# Mutating a minibinder against the acetylase RimI

The target is the bacterial ribosomal protein S18 acetylase RimI.

Target sequence: MTEIIPAQTGSDYLLIETLADTIWREHYPSIISIKQINYMLKKFNSASAIENQIKEGFLFFYIIYDNIPVGYLSIKIETDYLFLSKFYVLKDFRGKGIGRYAFNFICELAVKFDLSSISLNVNKYNIDSIRAYEKLGFQKVRAMVTDIGKGFIMDDYEMEKTF

Starting binder sequence: VKEELEKLYEEALEKVLKSDNPDDFEKILYEVMKKFLEILDEHSDEISDEERIELQYDFMKFIRKLKEIIEEKKEKLEKQ

Every structure described here is a computed model of the two proteins together, and every outcome is a prediction rather than a measurement.

## R52K

Can lysine stand in for arginine at position 52, in the binder's third helix? R52K is predicted to be deleterious, so the starting design remains the parent sequence.

Both residues form a salt bridge with target D21 and lie near the like charge of target R25. Elsewhere, binder K34 gains contact with target L14, while binder Q56 loses its packing against target T18 and binder K67 its hydrogen bond to target Y62. Keeping the charge appears insufficient, perhaps because arginine's longer reach and broad, flat tip suit the geometry better.

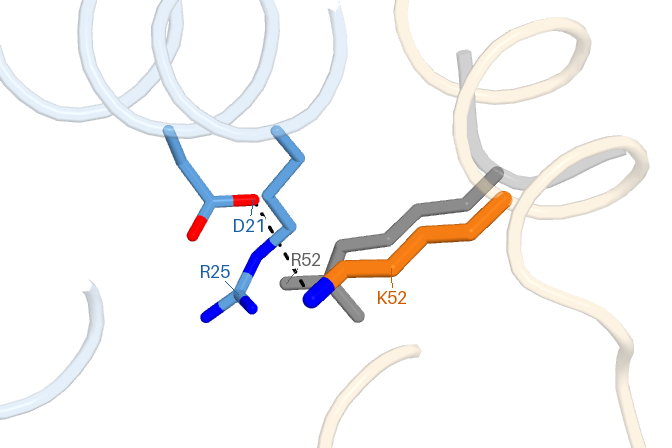
R52K beside target D21 and R25, with the old side chain in gray, the new one in orange and target residues in blue. The close-ups each come from a single predicted structure, whose polar contacts are dashed; the text goes by what most predictions agree on, which may be fewer bonds.

## M60F

What happens when flexible M60, further along the same binder helix, becomes phenylalanine? Computed binding goes up sharply, and the M60F variant becomes the parent sequence.

Methionine lies against target T18, L19 and P69. The ring keeps T18 and L19, gives up P69, and reaches L15, T22 and L90. Binder F36 and L37 also settle against target T18 as binder Q56 leaves it, and binder Y57 gains packing with target E26. A large, rigid ring probably fills this patch of leucines and threonines better than a thin chain does.

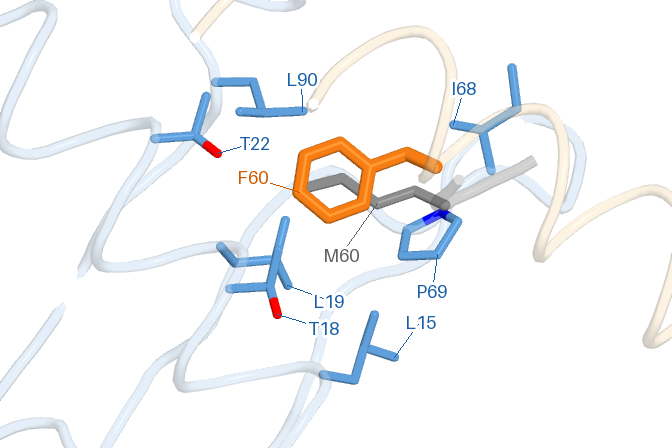
M60F among target L15, T18, L19, T22, I68, P69 and L90.

## Y30H

Does a smaller ring serve at Y30, in the binder's second helix? By the model, Y30H is less likely to bind, and tyrosine stays.

Histidine meets the same target residues as tyrosine: G10, S11 and L14. The visible losses are remote, with binder R52 and I53 no longer resting against target R25. A smaller, more polar ring may cover the target's L14 less well, though the local contacts do not explain the result.

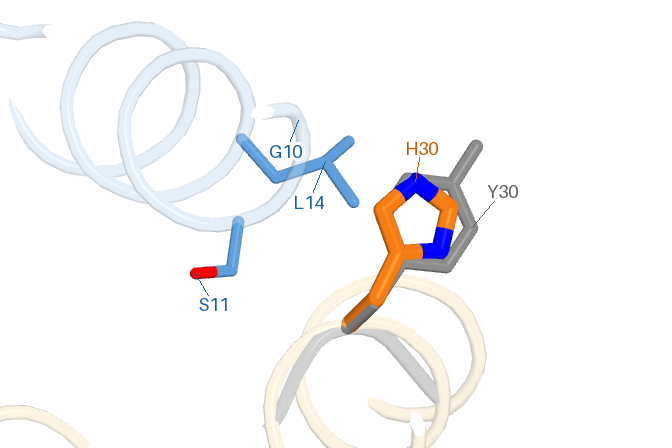
Y30H with target G10, S11 and L14.

## M33L

One turn along that helix, how does leucine compare with the binder's M33? M33L is predicted to be beneficial and joins M60F in the parent sequence.

Either side chain sits against target S11, L14 and L15, and the only other change is that binder I53 loses contact with target R25. No new partner accounts for the gain. One possibility is that leucine fits this spot while having less flexibility to give up on binding.

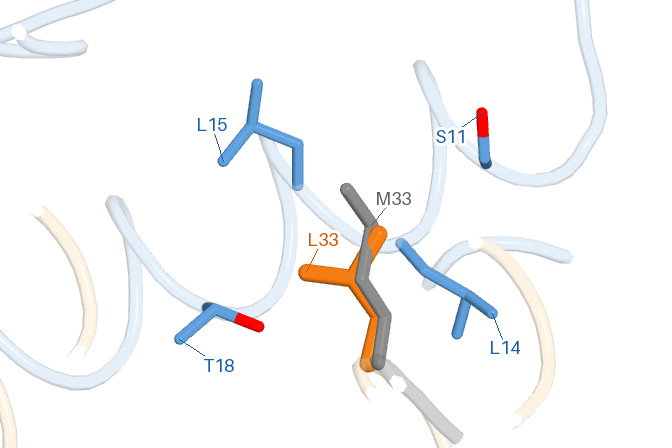
M33L with target S11, L14, L15 and T18.

## R52H

What if the binder's R52 becomes histidine? Computed binding drops steeply with R52H, so arginine is retained.

Histidine still lies against target R25, and binder I53 regains contact there, but the salt bridge to target D21 is gone. Histidine is shorter than arginine and mostly uncharged at neutral pH. Relieving the repulsion from R25 seems to be worth much less than pairing with D21, which fits the milder setback with lysine, where the bridge survives.

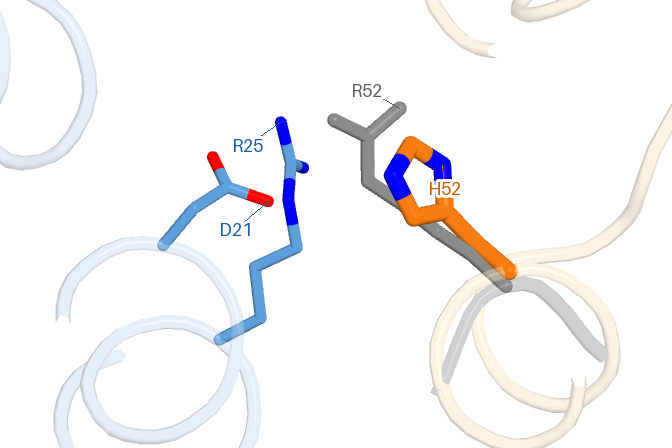
R52H next to target D21 and R25.

## Y57N

Can a small polar residue replace Y57, in the binder's third helix? Y57N is predicted to be severely damaging and is not kept.

Tyrosine nestles among target T22, E26, L90, D92 and F93, and it hydrogen-bonds to the target's E26 and to the backbone of K91 and D92. With asparagine, the model cannot place the binder reliably, so there are no new contacts to interpret. Asparagine can make hydrogen bonds, but presumably lacks the reach and surface this site calls for.

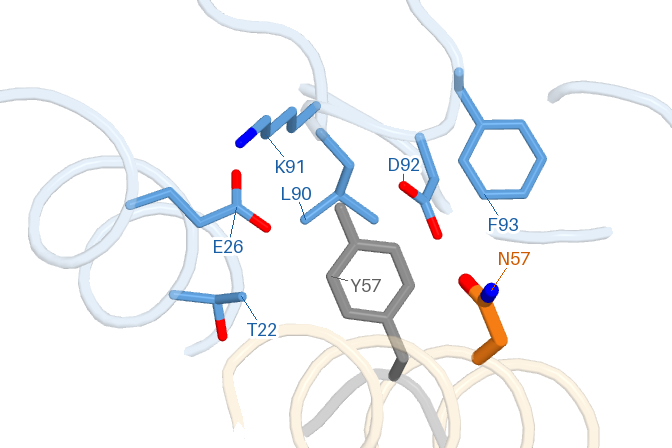
Y57N with target T22, E26, L90, K91, D92 and F93.

## K67I

Later in the third helix, what comes of exchanging the binder's charged K67 for isoleucine? K67I lowers computed binding, leaving the parent sequence unchanged.

In this parent sequence, lysine only grazes target Y62, and isoleucine finds no lasting partner. Binder Y30 trades its packing against target S11 for a backbone hydrogen bond, and binder I53 picks up target R25. These shifts offer no clear explanation, although a short side chain branched near the backbone may struggle to reach the target from here.

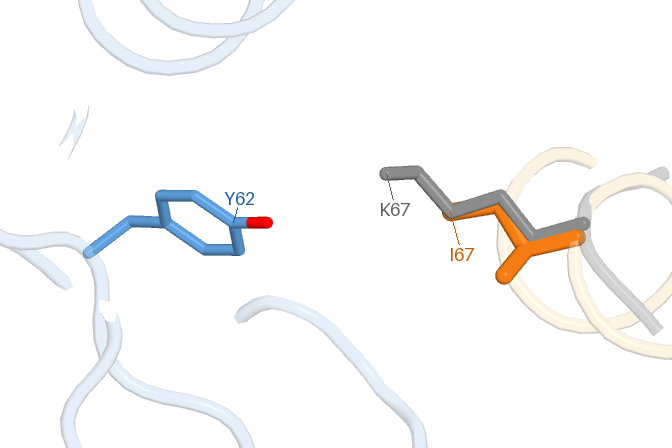
K67I near target Y62.

## Y57F

Suppose the binder's Y57 keeps its ring and loses only its hydroxyl: what then? The Y57F variant is far less likely to bind, by the model, and is set aside.

As with asparagine, no dependable arrangement of the complex emerges. Phenylalanine could supply much of tyrosine's surface, but its side chain cannot hydrogen-bond to target E26 or the backbone of target K91 and D92. Together, the two variants suggest that the site needs both a ring and a polar group held at its far end.

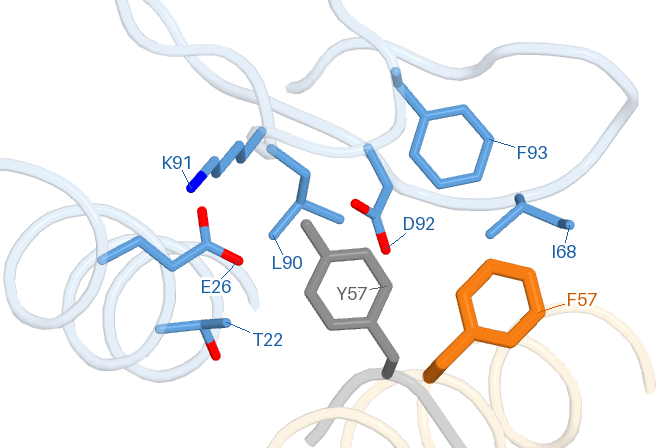
Y57F with target T22, E26, I68, L90, K91, D92 and F93.

## Y57K

How does a long, positively charged side chain fare at the same binder position? Y57K is predicted to be strongly deleterious, and tyrosine again stays.

Lysine forms a salt bridge with target D92 but reproduces none of tyrosine's packing or its hydrogen bonds. Binder F60 also loses target T22, and binder R64 loses target I68, although the binder's E26 gains a hydrogen bond to the backbone of target G10. A new charge pair is apparently a poor exchange for a well-seated ring and hydroxyl.

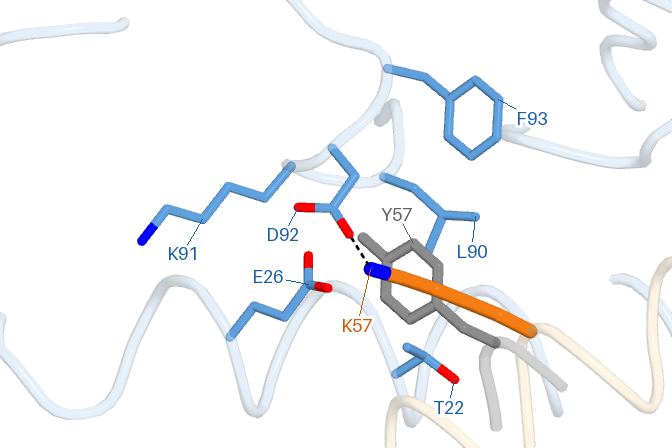
Y57K with target T22, E26, L90, K91, D92 and F93.

## I63Q

What does polar glutamine do in place of I63, in the binder's third helix? Computed binding falls a long way, and I63Q is dropped.

Isoleucine only brushes target P69, and glutamine makes similarly faint contact with target L15 and P69. Binder F59 loses target T18, while binder I53 gains target T22 and binder E68 hydrogen-bonds to target N67. The size of the loss is hard to read from these changes. Isoleucine may support the binder's own hydrophobic packing, or glutamine may be shielded from water without finding a polar partner.

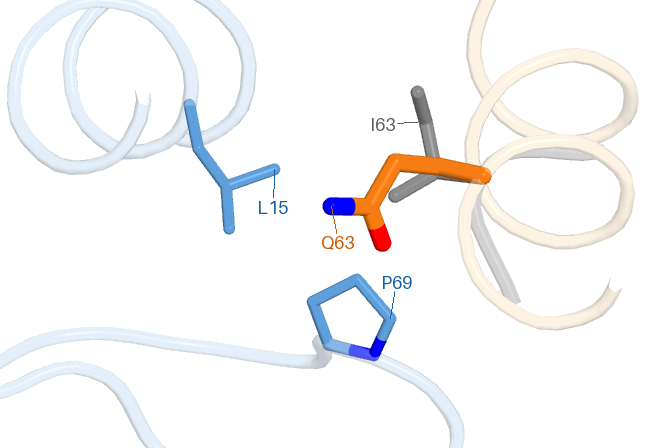
I63Q beside target L15 and P69.

## F36Y

What follows from adding a hydroxyl to F36, in the binder's second helix? F36Y is predicted to be highly damaging, so the parent sequence keeps phenylalanine.

The original ring rests against target T18, whereas the tyrosine variant yields no trustworthy placement on the target. A plausible inference is that the ring's tip occupies a tight, nonpolar space, with neither room nor a partner for a hydroxyl.

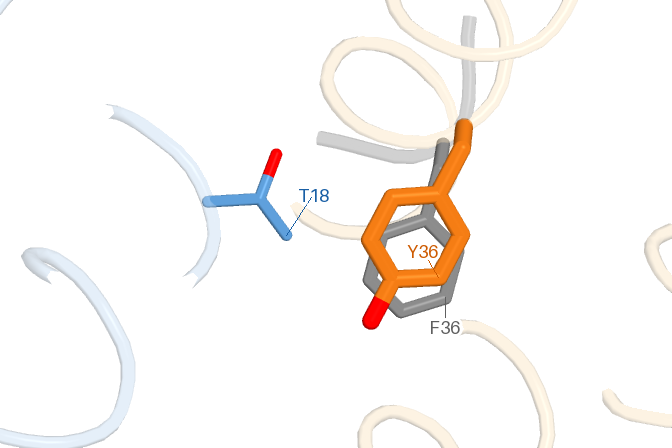
F36Y with target T18.

## L33F

How does the binder respond when L33 grows into phenylalanine? By the model, L33F is much less likely to bind, and leucine is kept.

The ring still meets target L14 and L15 but loses leucine's contact with target S11, while binder I53 gains target R25. With leucine ahead of methionine and well ahead of phenylalanine, shape seems to matter beyond hydrophobicity. An aromatic ring is probably too bulky to sit comfortably here.

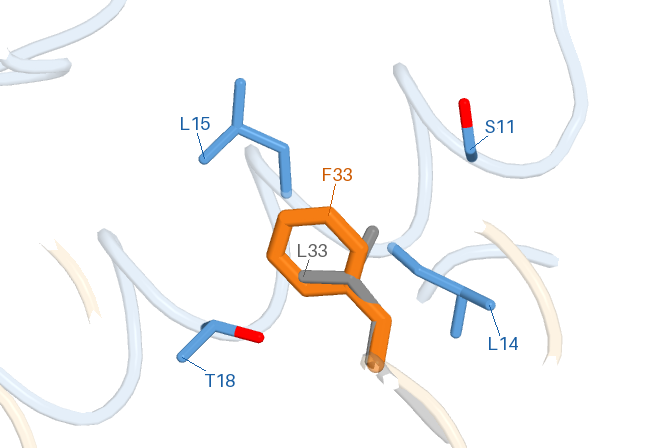
L33F with target S11, L14, L15 and T18.

## R64G

What if R64, in the binder's third helix, loses its side chain altogether? R64G is predicted to be advantageous and is carried forward with M33L and M60F.

Arginine lies against target N67 and I68, whereas glycine only skims target N67 and P69. The gains appear elsewhere: binder E26 hydrogen-bonds to target T9 and the backbone of target G10, and binder K67 comes to rest against target Y62. Glycine usually destabilizes a helix, but removing bulk here may let the rest of the binder sit closer.

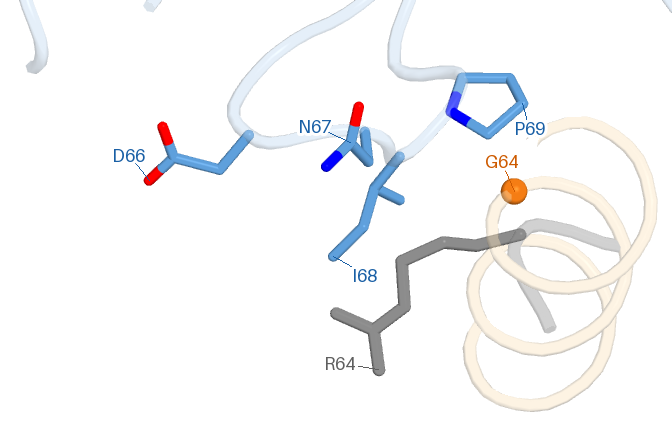
R64G alongside target D66, N67, I68 and P69.

## E68Q

Does it matter whether the binder's E68, a turn further on, carries a charge? E68Q is predicted to be neutral, and the parent sequence stays as it is.

Glutamate and glutamine each make only glancing contact with target N67, and nothing else shifts. The position probably lies too near the rim of the interface for the difference between acid and amide to count.

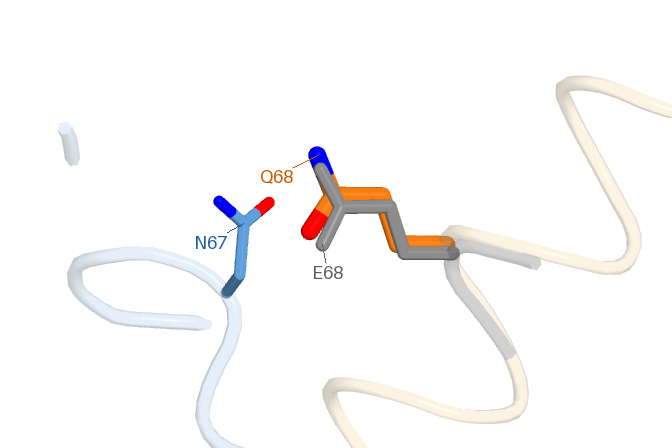
E68Q near target N67.

## E26F

Can phenylalanine take over from the binder's own E26, in its second helix? Computed binding goes down with E26F, so glutamate remains.

Glutamate lies against target T9 and hydrogen-bonds to T9, S11 and the backbone of G10 and S11. Phenylalanine manages only a light touch on S11. Binder L29 gains contact with that serine, and binder Y30 exchanges packing there for a backbone hydrogen bond. A target helix begins at this spot, and its exposed backbone amides and nearby hydroxyls likely suit a carboxylate better than a nonpolar ring.

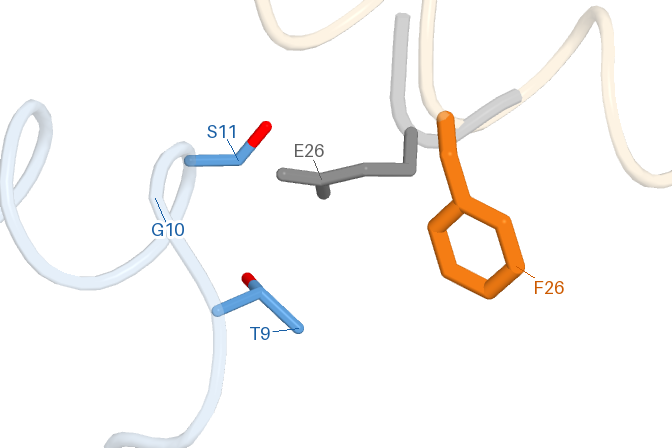
Binder mutation E26F with target T9, G10 and S11.

## D49M

What is the effect of swapping short, acidic D49 for methionine, early in the binder's third helix? D49M is predicted to be tolerated, with no clear advantage, and is not adopted.

Aspartate has no persistent contact with the target, while methionine reaches target R25. An added contact need not improve a design, and this one may be too exposed to water to repay the cost of ordering a flexible side chain.

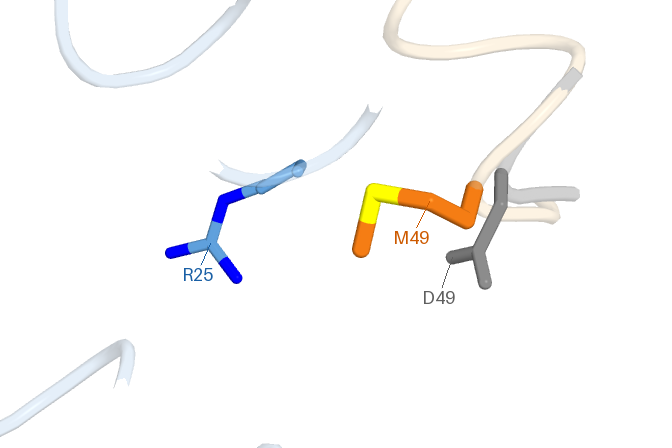
D49M beside target R25.

## L5I

Over in the binder's first helix, what does changing L5 to isoleucine do? L5I leaves computed binding essentially level, and leucine stays.

Neither residue engages the target in any sustained way. Exchanging similar hydrophobic side chains away from the interface presumably leaves the binding face undisturbed.

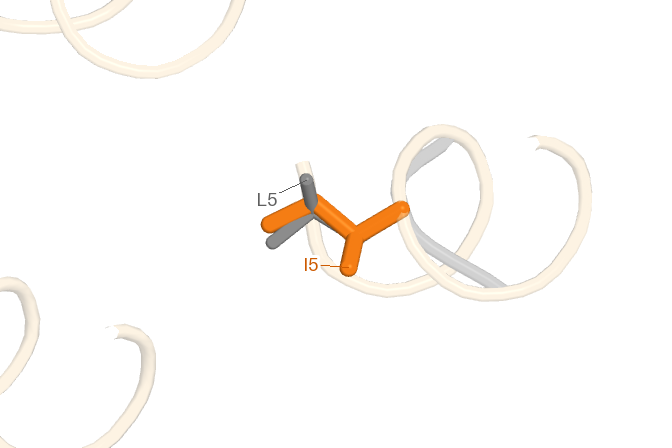
L5I in the binder, with no target residue near enough to be drawn.

## K67L

With glycine now at binder position 64, how does leucine fare in place of K67? K67L is predicted to be neutral, so the parent sequence retains lysine.

Here lysine forms a salt bridge with target D12 and both hydrogen-bonds to and leans on target Y62. Leucine gives these up for slight contact with target I64 and P69, while binder I63 settles against target P69. New nonpolar contact may offset the lost polar interactions. Isoleucine's poorer showing could reflect its different branching, but the two mutations arise in different parent sequences, so the comparison is uncertain.

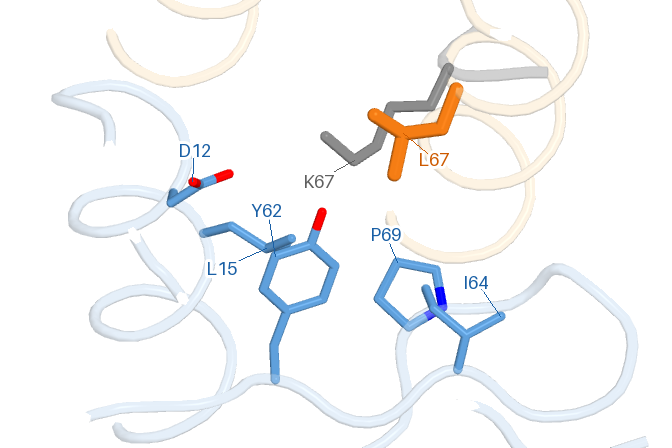
K67L among target D12, L15, Y62, I64 and P69.

## The design with M33L, M60F and R64G

The best design overall carries M33L, M60F and R64G. By the model, it is far more likely to bind than the starting design, and its interface is predicted with confidence.

Final binder sequence: VKEELEKLYEEALEKVLKSDNPDDFEKILYEVLKKFLEILDEHSDEISDEERIELQYDFFKFIGKLKEIIEEKKEKLEKQ

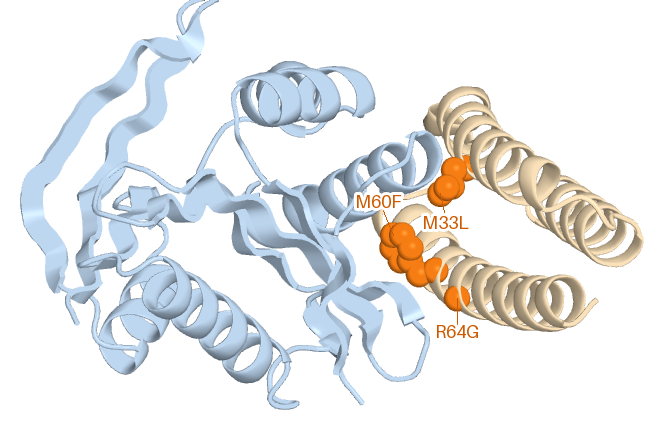
The whole final complex, with the target in pale blue, the binder in pale orange and the side chains that differ from the start as orange spheres.

## What does RimI want from a binder?

The predictions favor a hydrophobic center, built from the binder's second and third helices, over the target helix that runs through L14, L15, T18, L19 and T22. Binder position 60 does best with phenylalanine, position 33 with leucine rather than methionine or phenylalanine, and position 36 with a ring that lacks a hydroxyl. Binder Y30, L37 and F59 extend this surface, with tyrosine preferred to histidine at 30. Isoleucine is strongly favored over glutamine at 63, despite scarcely meeting the target.

Around that center, the model favors precisely placed polar groups. Binder Y57 appears to need both ring and hydroxyl to engage target E26 and the stretch from L90 to F93. Binder R52 pairs with target D21, assisted by hydrogen bonds from binder Q56 to target D21 and T22. Binder E26 supplies a carboxylate to target T9, G10 and S11.

At the edges, glycine is preferred to arginine at binder position 64, while D49M, E68Q and, alongside G64, K67L make little predicted difference. The changes to avoid, by these predictions, are replacing Y57, losing the salt bridge at 52 or the hydrogen bonds at 26, putting a bulky ring at 33, and adding polarity at 36 or 63.